Changing an antibody against a bacterial DUF6917 protein

The target is a bacterial DUF6917 domain-containing protein: MIQTVKRTVKRKVDGAFVALLFHKQQERGMRLIEFETRCVQAGEIHEIVTTTHHEAEKGDRIDRVGFLGFAEMKCGGVIGRGDAVMIQNQVIGHVLGFDDCHFPNHYNILISTQETMMADDLELEVEMLISFGAGN

The starting antibody Fv, numbered sequentially along each chain, is: VH: EVQLVQSGAEVKKPGSSVKVSCKASGGTFRDYDISWVRQAPGQGLEWMGGIELNVGTTNYAQKFQGRVTITADESTSTAYMELSSLRSEDTAVYYCARESVLKPSEPIWGQGTLVTVSS VL: NFMLTQPHSVSESPGKTVTISCTRSSGKIVPILIYWYQQRPGSAPTTVIYRGNSRSSGVPDRFSGSIDSSSNSASLTISGLKTEDEADYYCQSYSLKTQTTVFGGGTKLTVL

Modelled complex:
């Protein structure tokens, strides 16, 4: 299989979990917003959500989700669709897109994974590292 | 077309140290993680530790903490694993393996280096 | 720390299908962190499956990886067995908590 490679050159965005979530939903009803990128500043806190949806496009309904928690950004940068998402420096999945159902409080950063996961599925602890790097 | 070429076999006495090299060809060296894995005769694969070349961070298996040191030299595209205070139980084939963390790719293995520890 | 448990050996006839399991002892198995290696006698390991279900270059599609969340295990399935598939097979994953790599004990596959 030949994949189309979308080249992205950017700073890795670093963060840490500040609160953990322990639930999954099968019919959540999130929707991918139209924009594939989100500019972030240090100190912003956003929700980290896993999903088994893989090929969803903007406006698509996202139902199967697992909630990891909230992460504080430790630096500014751009998070975008296709970024490799690393927890403790291991890739767990890739950014699918964003949902803004809680705007202006925070965004939901949707991560495409093979299985929905909540915090205890990964044995997460507060202050564990998360980062978003070019997935190229 | 990436290859990992390791240094040759060594015979060592108990109490000494060994330093095995792993030279990478192809690709950009700093984009990868290098792991060191050993295999005693008739036994399975045992992870010893690794280095994240981009930032220089090392992680070691608890069993080898204090005895193993993993380093790298970007100018020569070479990673090193040094195991000190050798014992006869350290007789094994030592492998390096390379993986890109950010880009999808399969890990590539070196050919292995036999280290024999005998008195 | 968790362990990855594999059967010590499996055997099957040419042309048949074999499945090699890899069960994680604690914490949830994470599909994208699962790798499978093949090692023929006297040779270095080679990667067969990486990131759960991606086949390495040159590996035929009769090799596949899968995850069973209910048993907390990964599986390597080899269909259409050939005598050349006779080898040791190792699974591998990663501990996020300790930031360490974990290998399974290995499975000797015999093709008779």

All structures and outcomes here are computed predictions rather than experimental measurements.

Problem: Heavy-chain D33 and V55 have no steady target contact, while light-chain Q99 rests against target Q88. What follows from combining heavy-chain D33N and V55S with light-chain Q99R?

Solution: The modelled interaction gets stronger, and this becomes the working design. Heavy-chain N33 hydrogen-bonds to target N89, heavy-chain S55 remains unengaged, and light-chain R99 still meets target Q88. An amide can donate hydrogen bonds where aspartate cannot, which may help, but no single change can take the credit.

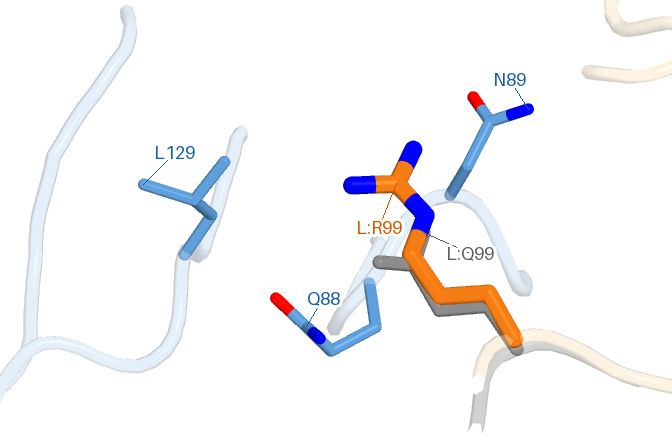
Light-chain Q99R near target Q88, N89 and L129, with the old side chain gray, the new one orange and target residues blue. Dashes in these pictures mark polar contacts in a single prediction; some don't hold up in repeat predictions, and the text doesn't count them.

Problem: Heavy-chain L102 lies against target M86. Does the smaller, more polar side chain of L102T make a difference?

Solution: The design ranks about the same, so leucine stays. Threonine only grazes target A134, G135 and N136, suggesting that leucine's contact with the methionine is dispensable.

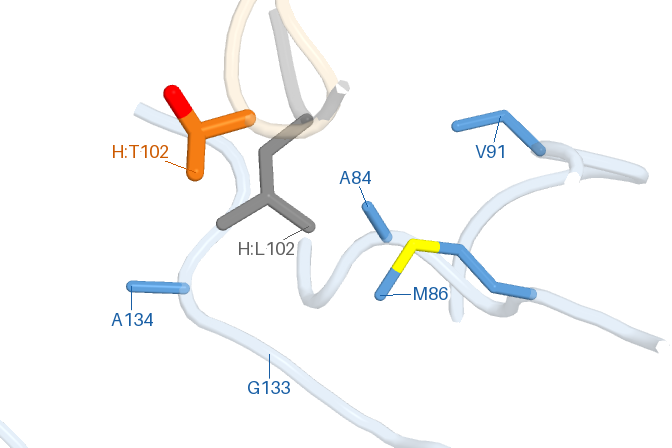
Heavy-chain L102T with target A84, M86, V91, G133 and A134.

Problem: Light-chain Y94, in CDR-L3, hydrogen-bonds to the backbone of target Q88 and leans on target Q90. How does Y94N fare?

Solution: Computed binding goes up, and the change is kept. Asparagine trades those contacts for a hydrogen bond to target Q90. A compact amide probably suits this glutamine-lined patch better than a large ring.

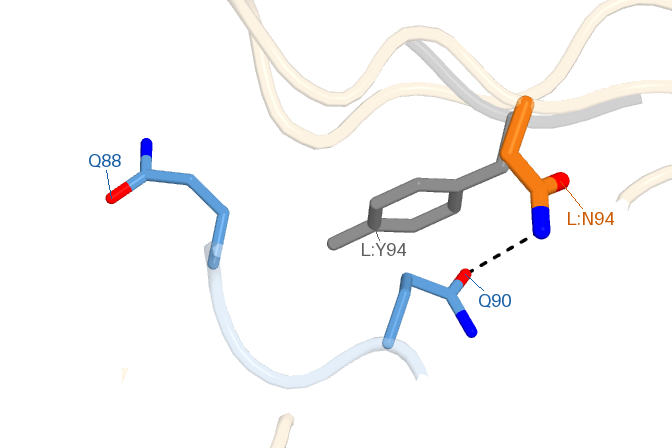
Light-chain Y94N beside target Q88 and Q90.

Problem: Light-chain L33 skims target Q90 and V91. Light-chain L96 nestles against target I87, Q90 and L122, with a backbone hydrogen bond to Q88. Light-chain K97 touches target M128 and forms a salt bridge with E125. What do L33F, L96N and K97M do together?

Solution: The design ranks far lower and is dropped. Its position on the target cannot be predicted reliably, so its contacts are unknown. Making light-chain position 96 polar beside hydrophobic target residues is a plausible cause, though the three changes cannot be separated.

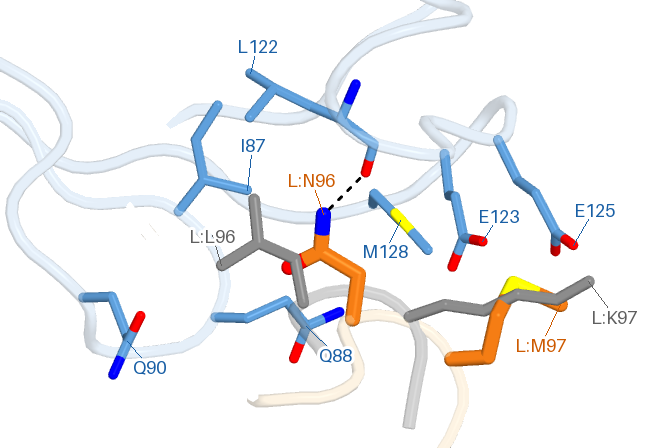
Light-chain L96N and K97M with target I87, Q88, Q90, L122, E125 and M128.

Problem: Light-chain N53, in CDR-L2, only just reaches target Q114. What happens with N53T?

Solution: Computed binding holds level, and the working design is unchanged. Threonine makes the same glancing contact, probably too marginal to matter.

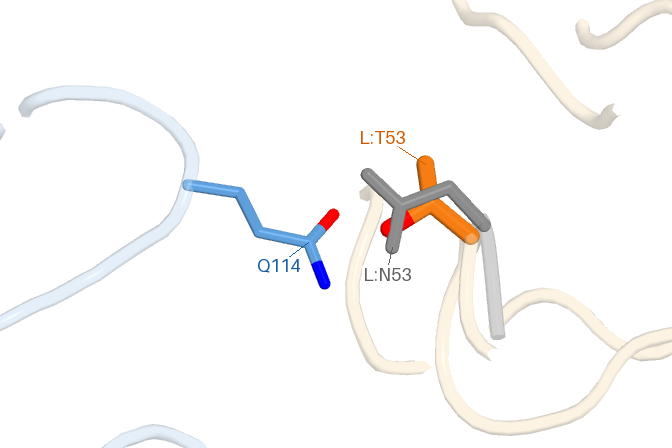
Light-chain N53T near target Q114.

Problem: What if that asparagine at the edge of target Q114 becomes hydrophobic, through light-chain N53I?

Solution: The change is predicted to be tolerated, without gain, and is not kept. Isoleucine also just brushes target Q114, so polarity seems unimportant here.

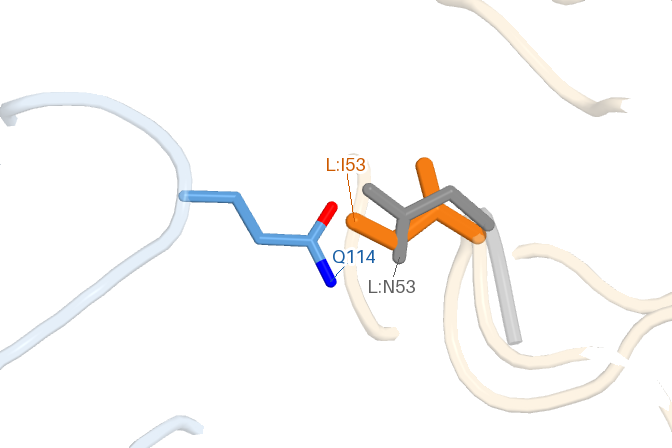
Light-chain N53I near target Q114.

Problem: Light-chain K97 lies along target E125 and M128, pairing its charge with the glutamate. What does K97Y do?

Solution: The modelled interaction gets much weaker, so lysine stays. Tyrosine touches both residues but cannot form the salt bridge. Contacts also shift in CDR-L1, where light-chain K28 and P31 lose their packing against target D121 and Q114, respectively. The bulky ring may disturb the surrounding fit, which could matter more than the lost charge.

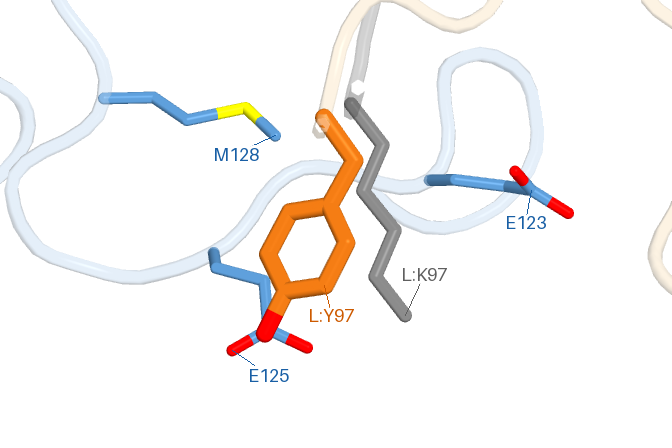
Light-chain K97Y with target E123, E125 and M128.

Problem: Light-chain I32, in CDR-L1, sits against the target strand residues V91 and I92. What is the effect of I32P?

Solution: Proline is predicted to be advantageous and joins the working design. It contacts target I92 and M117 and makes a backbone hydrogen bond to target Q90, while light-chain V30 trades target L122 for M117. Proline restricts the backbone, so it may hold the loop in a shape that fits this hydrophobic patch.

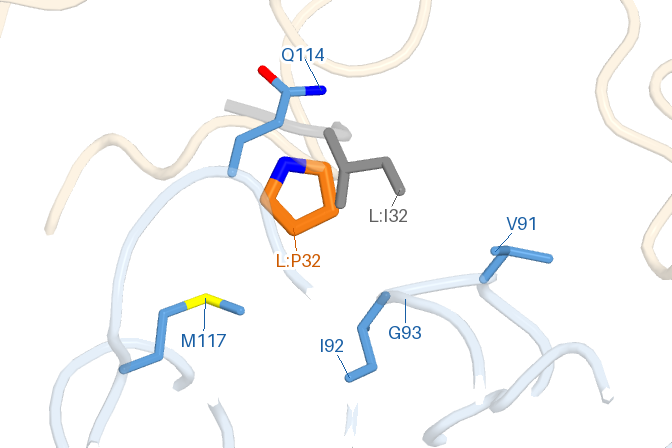
Light-chain I32P with target V91, I92, G93, Q114 and M117.

Problem: Light-chain R99 rests on target Q88. How does an aromatic ring compare, in R99Y?

Solution: Computed binding goes down, and arginine remains. Tyrosine keeps the contact and adds a hydrogen bond to target Q88. Heavy-chain E52 gains a hydrogen bond to target N89, while heavy-chain N33 loses its bond to that residue's backbone. These exchanges do not clearly explain the decline.

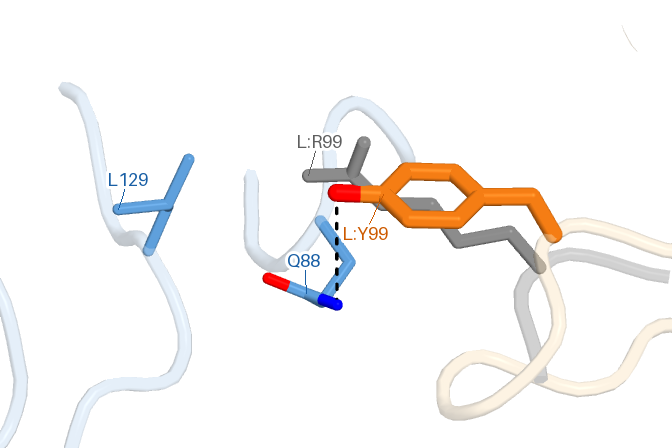
Light-chain R99Y beside target Q88 and L129.

Problem: Heavy-chain L102 now touches target G133 as well as M86. How does L102T fare in this setting?

Solution: The ranking hardly moves, and leucine is retained. Threonine has only faint contact with target A84 and the last residues of the target chain, again suggesting that this packing contributes little.

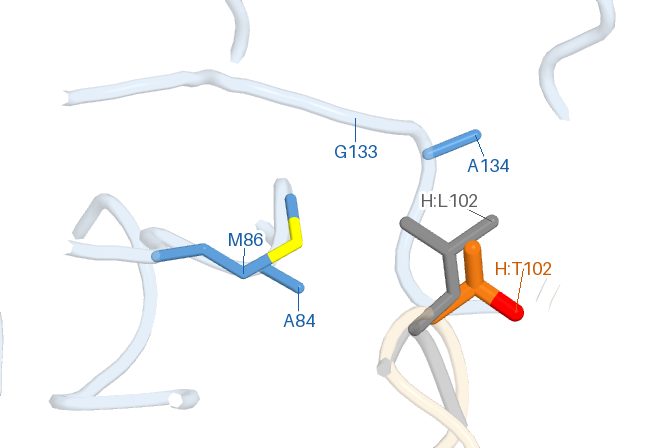
Heavy-chain L102T with target A84, M86, G133 and A134.

Problem: Heavy-chain V101 contacts target M86, light-chain P31 lies against target Q114 and E115, and light-chain N53 now touches and hydrogen-bonds to target Q114. What comes of heavy-chain V101Y with light-chain P31K and N53T?

Solution: The combination is predicted to be severely damaging and is discarded. Yet tyrosine adds a hydrogen bond to target N89, lysine adds a backbone hydrogen bond to target E115, and threonine keeps the bond to target Q114. Heavy-chain L102 loses touch with target M86. Extra bulk or the loss of proline's rigidity might be responsible, but the contacts do not settle it.

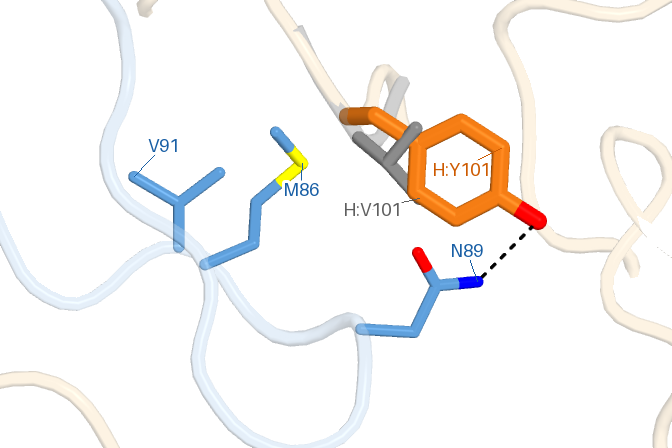
Heavy-chain V101Y with target M86, N89 and V91.

Problem: With light-chain N53 hydrogen-bonded to target Q114 and resting against it, what does N53T do alone?

Solution: The modelled interaction is essentially unchanged, and asparagine stays. Threonine's hydroxyl can serve as a polar partner, and the hydrogen bond survives. The previous design's loss therefore probably involves one or both of its other changes.

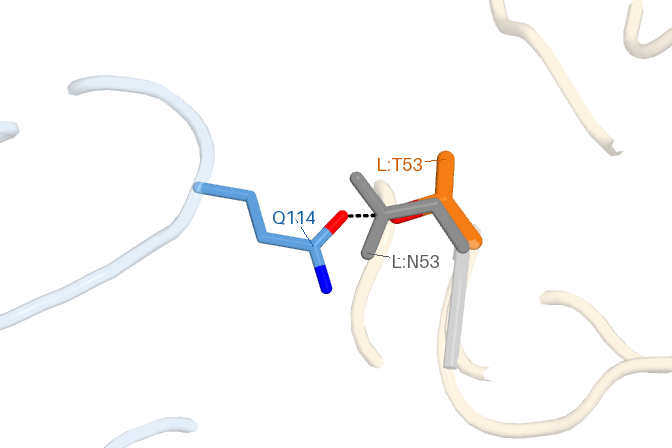
Light-chain N53T beside target Q114.

Problem: Light-chain G52 makes only fleeting contact with target Q114. What happens when G52T gives it a side chain?

Solution: The design ranks lower, so glycine is kept. Threonine still hardly reaches target Q114, while heavy-chain N33, V101 and L102 lose contacts with the target's N89 backbone, M86 and G133, respectively. A branched residue may alter the loop's shape and shift how the antibody sits.

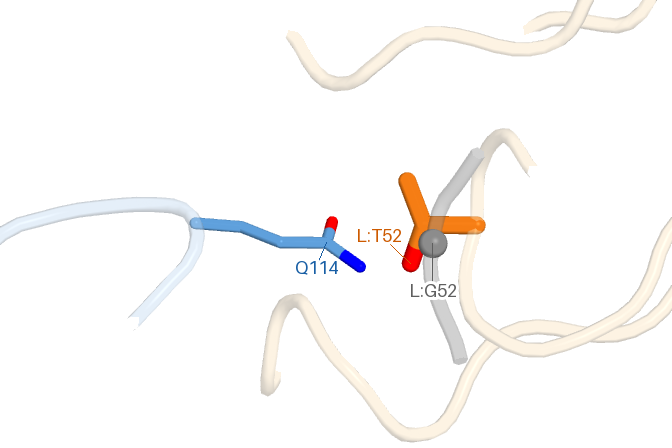
Light-chain G52T near target Q114.

Problem: Light-chain K97 still touches target M128 and forms its salt bridge with E125. What does shortening it through K97S do?

Solution: Computed binding stays about the same, and the working design keeps lysine. Serine loses the salt bridge and scarcely meets the target. This supports bulk, rather than lost charge, as the likely trouble with tyrosine.

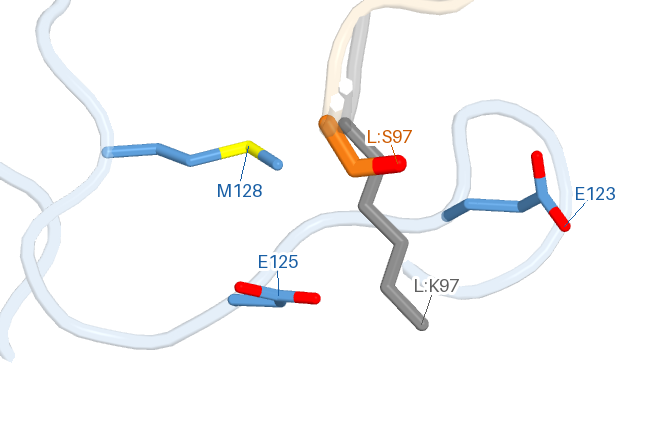
Light-chain K97S with target E123, E125 and M128.

The best design overall carries heavy-chain D33N and V55S with light-chain I32P, Y94N and Q99R. It ranks far higher than the start, and its interface is predicted with confidence.

Its sequence is: VH: EVQLVQSGAEVKKPGSSVKVSCKASGGTFRDYNISWVRQAPGQGLEWMGGIELNSGTTNYAQKFQGRVTITADESTSTAYMELSSLRSEDTAVYYCARESVLKPSEPIWGQGTLVTVSS VL: NFMLTQPHSVSESPGKTVTISCTRSSGKIVPPLIYWYQQRPGSAPTTVIYRGNSRSSGVPDRFSGSIDSSSNSASLTISGLKTEDEADYYCQSNSLKTRTTVFGGGTKLTVL

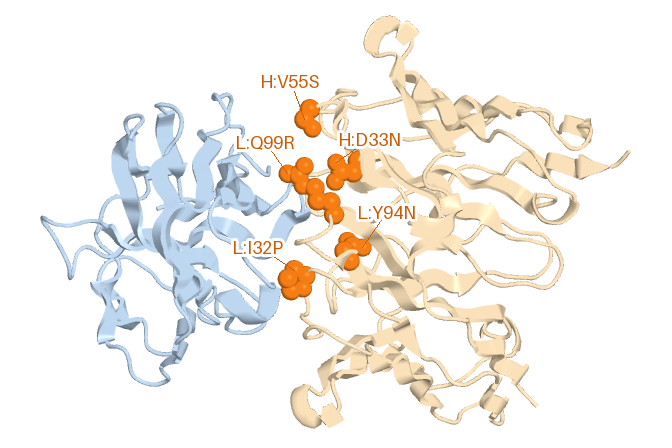
The final complex, with the target pale blue, the binder pale orange and side chains that differ from the start as orange spheres.

Against this target, the predictions favor an interface carried mainly by CDR-L1 and CDR-L3. They prefer proline at light-chain 32, against target I92 and M117, and a small amide at light-chain 94, bonded to target Q90. Arginine does better than tyrosine at light-chain 99. Leucine at light-chain 96, beside target I87 and L122, and asparagine at heavy-chain 33, facing target N89, also look worth keeping, although neither is changed alone.

The predictions allow threonine at heavy-chain 102, threonine or isoleucine at light-chain 53, and serine at light-chain 97. They disfavor tyrosine at light-chain 97, threonine in place of light-chain G52, and the joint replacement of heavy-chain V101 and light-chain P31 by larger residues. Overall, compact side chains that preserve the modelled fit appear to matter more than extra hydrogen bonds from bulky ones.